Side-chain replacements in a nanobody against an acyl-CoA thioesterase

The binder covers a patch of helix, strand and loop on an acyl-CoA thioesterase from the Terrabacteria group, where nonpolar side chains lie among glutamates. It is a 117-residue nanobody that contacts this surface mainly through its CDR2 and CDR3 loops. All structures and binding effects described here are computed and have yet to be checked by experiment.

Target sequence: MDIVPVTTRHLVKNADLNHHGTLFAGRMAEWFVETGLMAAAAFIPVENIVCLNIHNMVFKKPVQLGEIVKFTGKIVLAGRTSLIANICMRVGDTEIVNGFITYVNVGKNGRPIPHNVVIEATREEDIALQEQAKKLHR

Starting binder sequence: DVQLVESGGGVVQPGGSLRLSCVASGYSISRFIMGWYRQAPGKEREKVAHILLSGSTLYADSAKGRFTISRDESKNTVYLQMNSLRPEDTAAYYCRAFTAFSAAGYWGQGTLVTVSS

In silico complex, binder last:
């Protein structure tokens, strides 16, 4: 399957702020995980997806009240039971977060089960992301 | 102690509309992925729609353009607005609450929708 990104957007509201008046990292992480989840849900049922590992999440700049954040998520690697997503968060053209999450396809008993997803990276950008994801998969 | 109670099912003619409700008790729906599922007689349960913690929505192909999932956090309620109903939409409809961090979740007992002339 070709890599197809999923995009989500959020307006930063007063309820989303920490006590310093910037976007709370926990809320940002929630949106980050959900964007990757939506990307994985294009391939396997969302109720069978469990987040196994958030590999890295580096907050490059604070985000202010009233800003609109855009998340782009895409599945860049498929293992036997796993899918690895890349998620990027931006405000305008400024990258705030870029990171990877491993999701697992689970059965009714909560144990990992194989999926039949095939990911083909053809664009140079996606090939680079897939190579990065392979290093996390080990 | 978490309970999910569905309502709003009934008998409707083809082309008609119904709105299902799922009232949660025990904690806030804002902490869960909420979903609607259905099971027709003799068939396996299938997804219909989901609404994520952020409010983002996911739909099964059979539901796109006809069904809308929504929520009202002040009433701790999730809705499924079903329009342009067809006989193949006849099923028991179930509400579910779960998260991306556990395979466990909660189910309602279901509400029956019958689409027939």
């Amino acid at each position: 399957m070709d890599i197809v990104p999923v995009t989500t957007r959020h307006l930063v509201k007063n309820a989303d702020l920490n006590h310093h008046g910037t976007l709370f990292a926990g809320r940002m992480a929630e949106w980050f995980v959900e964007t990757g989840l939506m990307a994985a849900a294009a391939f396997i049922p969302v109720e069978n997806i469990v987040c196994l590992n958030i590999h890295n999440m580096v907050f490059k700049k604070p985000v202010q009240l009233g800003e609109i954040v855009k998340f782009t998520g895409k599945i860049v690697l498929a293992g036997r039971t796993s899918l690895i997503a890349n998620i990027c968060m931006r405000v305008g053209d400024t990258e705030i977060v870029n990171g990877f999450i491993t999701y697992v396809n689970v059965g009714k008993n909560g144990r990992p089960i194989p999926h039949n997803v095939v990911i083909e990276a053809t664009r140079e950008e996606d090939i680079a992301l897939q190579e990065q994801a392979k290093k996390l998969h080990r | 102690d978490v309970q999910l109670v569905e309502s709003g099912g009934g008998v409707v003619q083809p082309g008609g509309s119904l709105r299902l409700s799922c009232v949660a008790s025990g904690y806030s729906i804002s902490r869960f992925i909420m979903g609607w599922y259905r099971q027709a007689p003799g068939k396996e349960r299938e997804k219909v729609a989901h609404i994520l913690l952020s409010g983002s929505t996911l739909y099964a192909d059979s539901a796109k353009g006809r069904f809308t999932i929504s929520r009202d956090e002040s009433k701790n309620t999730v809705y499924l607005q079903m329009n342009s109903l067809r006989p193949e939409d006849t099923a028991a409809y179930y509400c579910r609450a779960f998260t991306a961090f556990s395979a466990a979740g909660y189910w309602g007992q279901g509400t029956l929708v019958t689409v027939s002339s």

Residues are numbered sequentially along each chain, not by an antibody scheme. Each mutant is built from and compared with the baseline, the best design up to that point.

Mutant 1. Combining Leu52→Pro, Ser54→Gly and Ala103→Phe is likely a setback. In the baseline's CDR2, Leu52 rests against target Glu34 and Met38, and Ser54 hydrogen-bonds to Glu34 through both backbone and side chain. Ala103 in CDR3 only grazes target Val50, Val106 and Gly110. The mutant cannot be placed reliably on the target. Glycine removes a hydroxyl, proline constrains the loop and phenylalanine adds bulk, and any of these could be responsible.

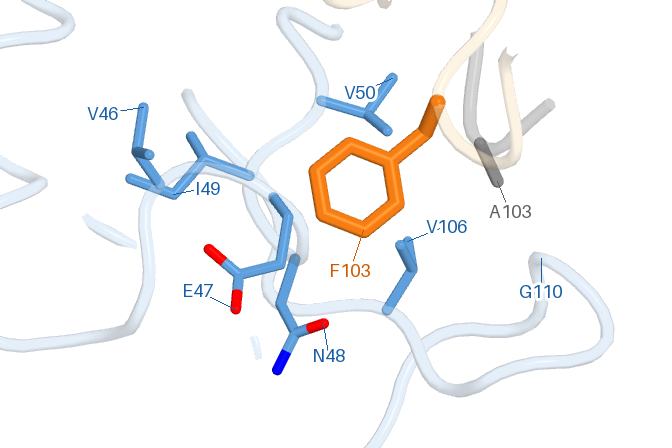
Ala103→Phe, laid onto the baseline pose near target Val50, Val106 and Gly110, with the old side chain gray, the new one orange and target residues blue. The close-ups each come from a single predicted structure, whose polar contacts are dashed; the description keeps to bonds found in a majority of the models.

Mutant 2. Together, Ile33→Val, Leu58→Trp and Ala100→Trp are predicted to loosen the binder's hold on the target. Originally, Ile33 in CDR1 brushes target Leu37, and Leu58 in CDR2 lies against target Val46. Ala100 in CDR3 meets target Leu37 and forms a backbone-to-backbone hydrogen bond with strand residue Cys51. No dependable pose emerges. A tryptophan might crowd that close backbone approach, but the replacements are not separated.

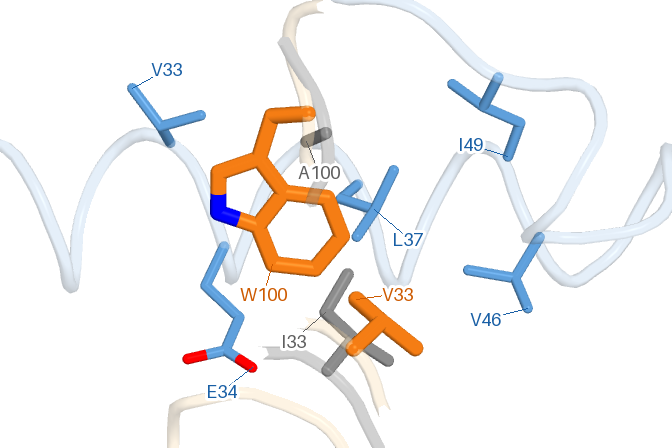
Ala100→Trp and Ile33→Val near target Val33, Leu37 and Val46.

Mutant 3. For the Ser54→Leu mutant, predicted affinity declines, and its position on the target becomes uncertain. Serine's hydroxyl is well suited to the carboxylate of target Glu34. Leucine offers only hydrocarbon to that charged group, so loss of the side-chain hydrogen bond is a plausible cause.

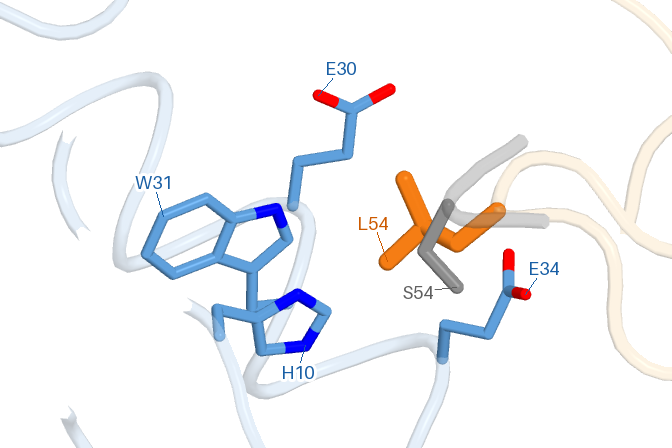
Ser54→Leu near target His10, Trp31 and Glu34.

Mutant 4. With Leu52→Ile, Leu58→Ile and Phe101→Trp, affinity is estimated to be lower than the baseline's. The original leucines cover target Glu34, Met38 and Val46, while Phe101 in CDR3 lies against target Val33 and Cys51. All the new side chains remain hydrophobic, yet the binding mode is unresolved. Shape may matter, since isoleucine branches closer to the backbone and tryptophan has a larger ring system.

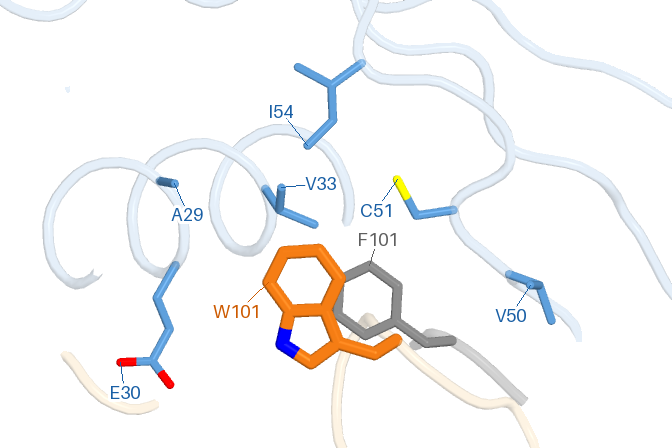
Phe101→Trp near target Glu30, Val33 and Cys51.

Mutant 5. In terms of predicted binding, the Ser54→Glu mutant is impaired. It gives up the hydroxyl that bonds to target Glu34 and yields no trustworthy complex. Besides removing a hydrogen-bond donor, glutamate brings negative charge toward an acidic residue, which probably adds repulsion.

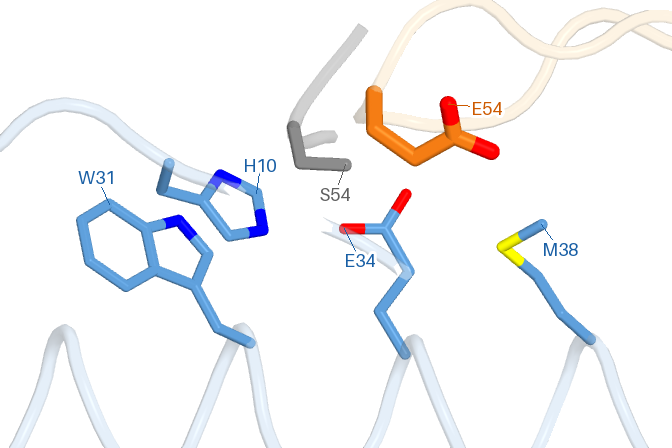
Ser54→Glu near target His10, Trp31, Glu34 and Met38.

Mutant 6. The set Leu52→Val, Phe98→Met and Ala100→Leu is likely a step backward. Valine shortens the binder's reach toward target Glu34 and Met38. Methionine removes the CDR3 ring that lies across target Val46 and Glu47, and leucine adds volume beside the backbone bond to target Cys51. With no clear pose for the mutant, the loss cannot be assigned to any one change.

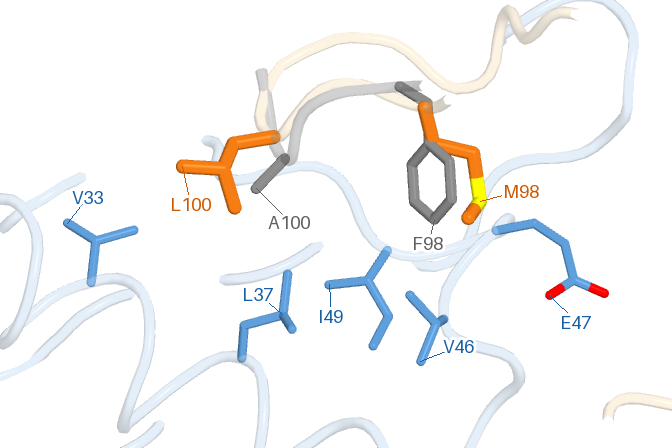
Ala100→Leu and Phe98→Met near target Leu37, Val46 and Glu47.

Mutant 7. Leu58→Tyr leaves the modelled hold on the target looser than the baseline's. Leucine makes a simple aliphatic contact with target Val46, whereas the tyrosine mutant has no well-defined placement. A longer, rigid ring with a polar tip may fit poorly there, although no new contacts are available to confirm this.

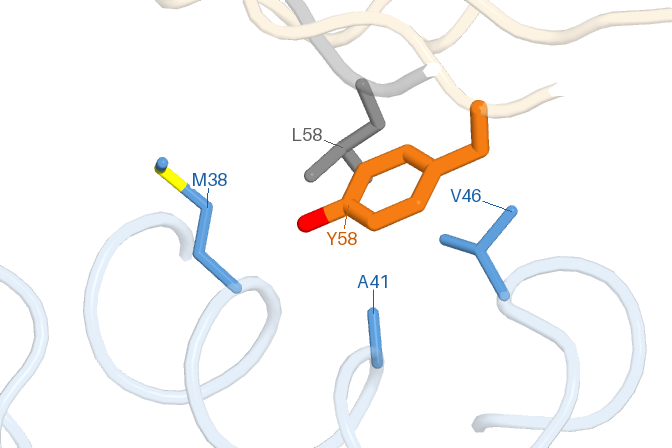
Leu58→Tyr near target Met38, Ala41 and Val46.

Mutant 8. For the mutant carrying Leu52→Asn, Leu53→Lys and Ser54→Tyr, computed affinity falls. These consecutive CDR2 residues normally grip a target helix: Leu52 touches Glu34 and Met38, Leu53 leans on Glu30, and Leu53 and Ser54 hydrogen-bond to Glu34. Lysine might be expected to suit the acidic surroundings, but no convincing pose results. The simultaneous loss of nonpolar packing and the serine hydroxyl could outweigh any attraction.

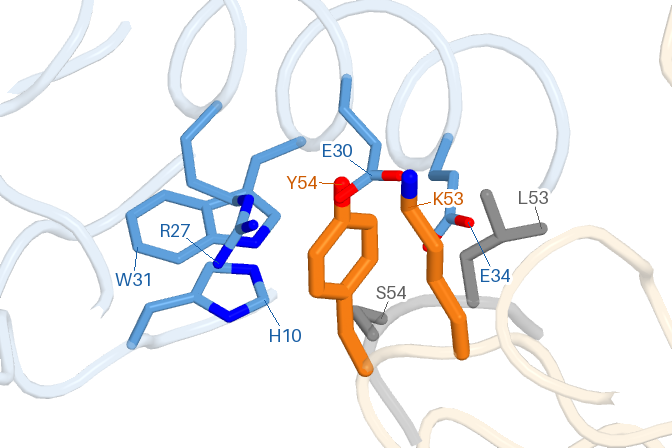
Ser54→Tyr and Leu53→Lys, laid onto the baseline pose near target Arg27, Glu30, Trp31 and Glu34.

Mutant 9. The His50→Arg mutant's affinity is estimated to be below that of the baseline. His50 in CDR2 sits against target Val46, and with arginine the binder's orientation is in doubt. Although target Glu47 is nearby, a long charged chain may be a poor substitute for a compact ring next to valine.

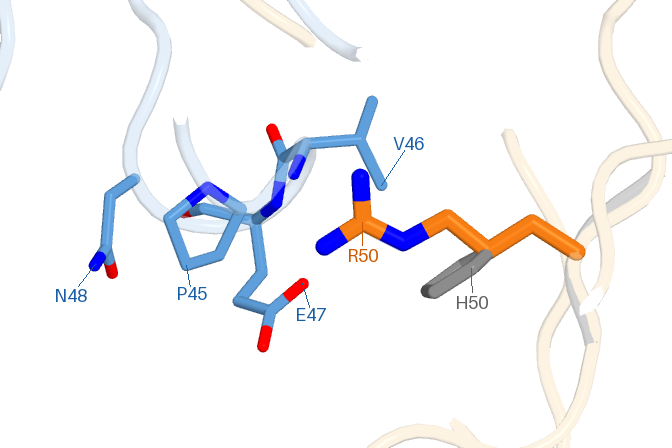
His50→Arg, laid onto the baseline pose near target Pro45, Val46 and Glu47.

Mutant 10. Binding is predicted to be impaired by Ser54→Leu, Ser56→Ile and Phe98→Gln. In the baseline, these positions respectively bond to target Glu34, touch Met38 from CDR2, and cover Val46 and Glu47. The modelled complex is again unreliable. Ser54→Leu is unfavorable alone, so this result says little about the other replacements.

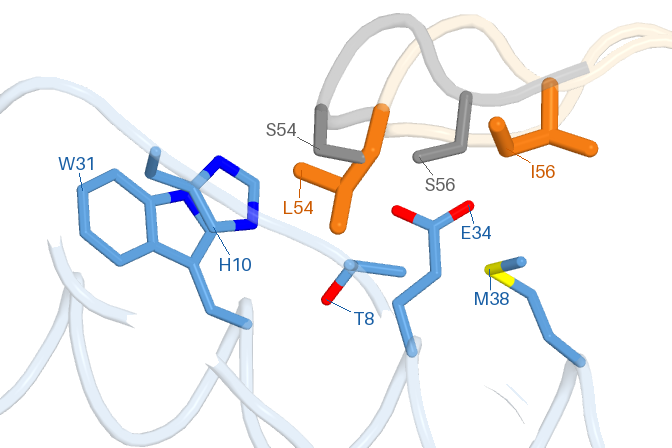
Ser54→Leu and Ser56→Ile near target Thr8, His10, Glu34 and Met38.

Mutant 11. Ala103→Arg is likely a change for the worse. Alanine makes only glancing contact with target Val50, Val106 and Gly110, yet replacing it leaves the pose unsettled. These uncharged neighbors may have little room for arginine and offer it no countercharge.

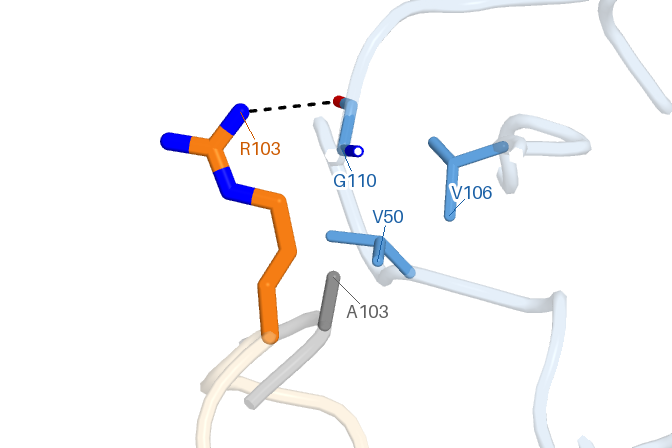
Ala103→Arg near target Val50, Val106 and Gly110.

Mutant 12. Leu52→Phe is predicted to leave the binder's hold much tighter. Phenylalanine keeps leucine's contacts with target Glu34 and Met38 and extends to Leu37 and Val46. The broad ring appears to fill a largely nonpolar space that leucine covers only in part. Elsewhere, binder Arg96 comes into contact with target Glu47. This mutant becomes the baseline.

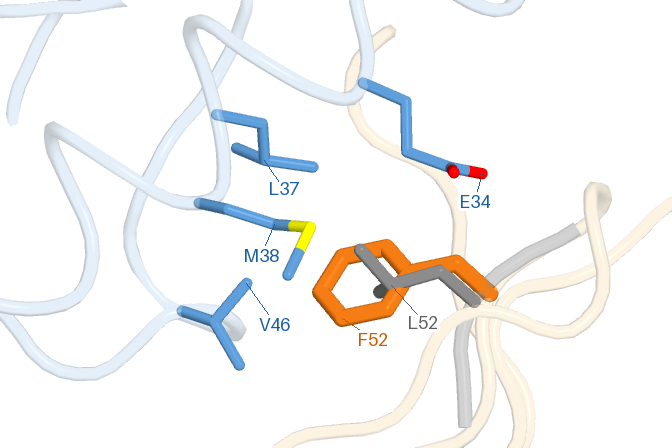
Leu52→Phe among target Glu34, Leu37, Met38 and Val46.

Mutant 13. For the Ser54→Arg mutant, predicted affinity drops sharply, and no credible pose remains. Arginine could in principle pair with target Glu34, but it is far longer than serine. The close backbone and hydroxyl bonds to that glutamate seem to require the right geometry, which opposite charge alone does not supply.

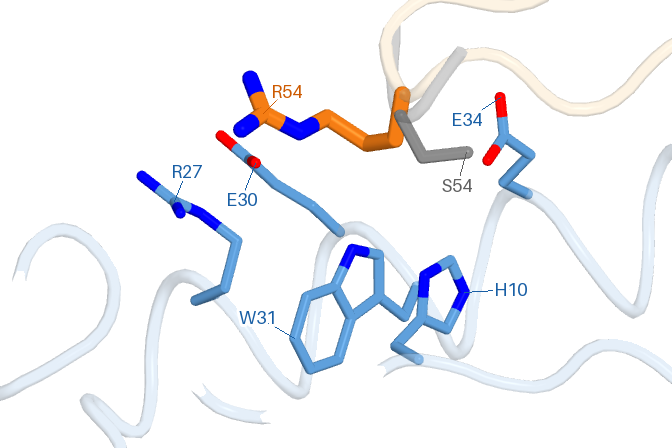
Ser54→Arg near target Arg27, Glu30, Trp31 and Glu34.

Mutant 14. The Arg96→Lys mutant's affinity is estimated to be higher than the baseline's. Both side chains, at the base of CDR3, lie against target Glu47, and both carry a positive charge suited to it. Lysine's smaller end group may fit more easily, but the unchanged contact does not explain the gain. Lys96 joins Phe52 in the baseline.

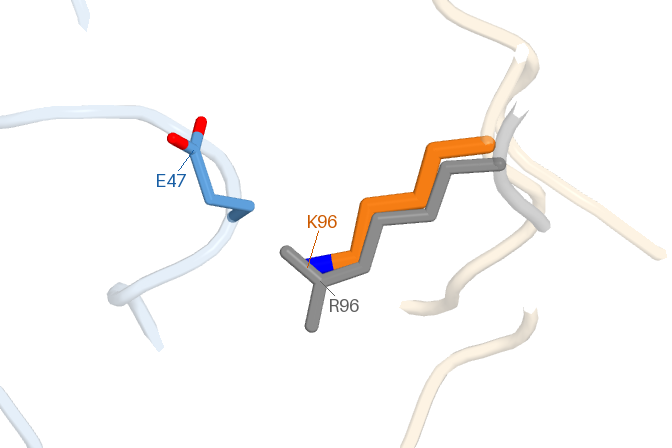
Arg96→Lys beside target Glu47.

Mutant 15. In predicted binding, the Ala103→Arg mutant of this newer baseline is severely impaired. This time a pose is obtained, in which arginine presses against target Gly110 in place of alanine's light touches on Val50, Val106 and Gly110. That firmer contact brings no net benefit. As in mutant 11, the site appears ill suited to a long, charged side chain.

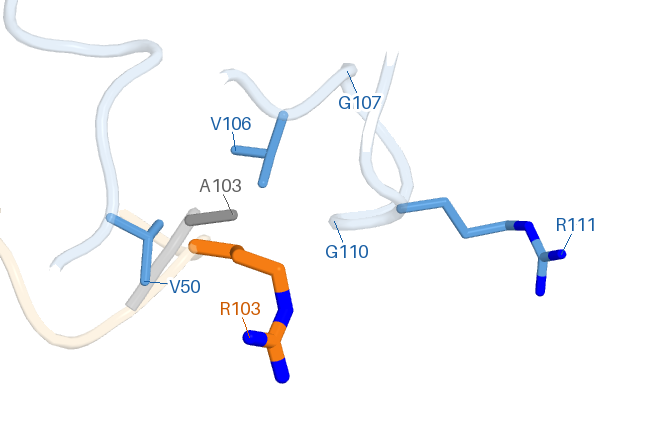
Ala103→Arg near target Val106, Gly110 and Arg111.

Mutant 16. Ser54→Tyr is likely a setback. Tyrosine hydrogen-bonds to target Arg27 and Glu30, lies against both and Trp31, and keeps the backbone bond to Glu34. Binder Ala103 also settles against target Gly110. However, the side-chain bond to Glu34 disappears, as does binder Leu53's contact with target Glu30. The new interactions apparently fail to repay these losses, consistent with a preference for serine's short hydroxyl side chain.

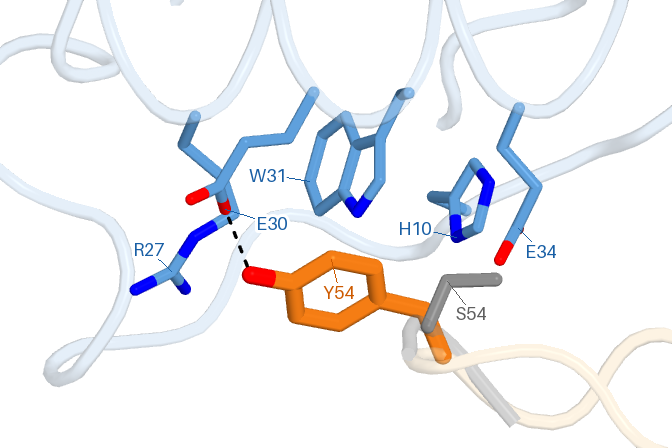
Ser54→Tyr among target Arg27, Glu30, Trp31 and Glu34.

Mutant 17. Together, Phe32→Tyr, Ser56→Leu and Thr99→Ser are predicted to tighten the hold on the target. Leu56 retains serine's contact with target Met38 and reaches strand residues Thr8 and His10. Position 32 in CDR1 makes no lasting contact in either form, and position 99 in CDR3 still only skims target Ile49. Relative to the baseline, binder Phe101 gains contact with target Val33, and Ala103 with Gly110. Leucine's wider nonpolar coverage is a plausible contributor, but no mutant isolates it. All three replacements are kept.

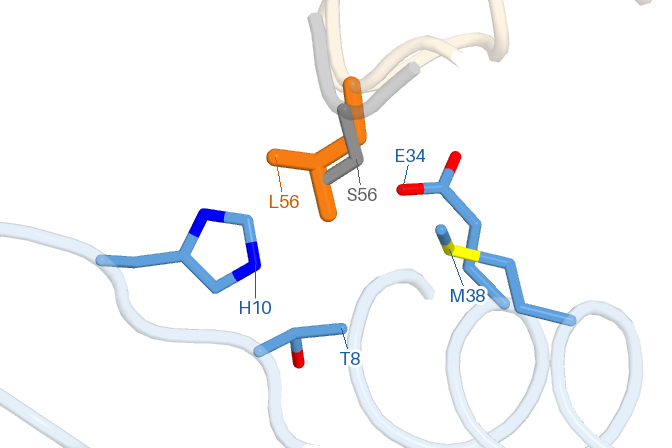
Ser56→Leu near target Thr8, His10, Glu34 and Met38.

The best design overall is mutant 17, which carries Phe32→Tyr, Leu52→Phe, Ser56→Leu, Arg96→Lys and Thr99→Ser. Its interface is modelled with confidence, and its predicted binding is far better than that of the starting design.

Final binder sequence: DVQLVESGGGVVQPGGSLRLSCVASGYSISRYIMGWYRQAPGKEREKVAHIFLSGLTLYADSAKGRFTISRDESKNTVYLQMNSLRPEDTAAYYCKAFSAFSAAGYWGQGTLVTVSS

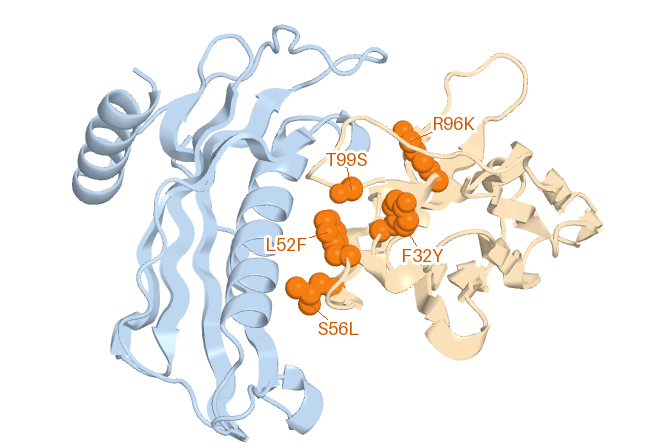
The whole final complex, with the target pale blue, the binder pale orange and the side chains that differ from the start as orange spheres.

The predictions favor a binder that covers the target's nonpolar helical surface while preserving close hydrogen bonds. The clearest preference is for phenylalanine at binder position 52, spanning target Glu34, Leu37, Met38 and Val46. Beside it, Leu53 and Ser54 bond to target Glu34 through the backbone, and Ser54 adds its hydroxyl. Binder His50 rests on target Val46, while Leu56 and Leu58 meet Met38 in the final model. Leu56 extends the interface to target Thr8 and His10, though its support comes only from a combined mutant.

Target Glu47 is met by a hydrogen bond from framework Tyr37, the ring of Phe98 and a basic residue at binder position 96, preferably lysine. Binder Ala100 pairs its backbone with target Cys51, and Phe101 covers target Val33 and Cys51. The small and aromatic side chains at positions 98, 100 and 101 are reasonable to retain, although they are varied only in combinations.

The predictions disfavor replacing binder Ser54 with a larger side chain, whether nonpolar, acidic, basic or aromatic. They also disfavor arginine at binder positions 50 and 103 and tyrosine at 58. Added bulk is best supported where it reaches nonpolar target surface and leaves the hydrogen bonds to Glu34 intact.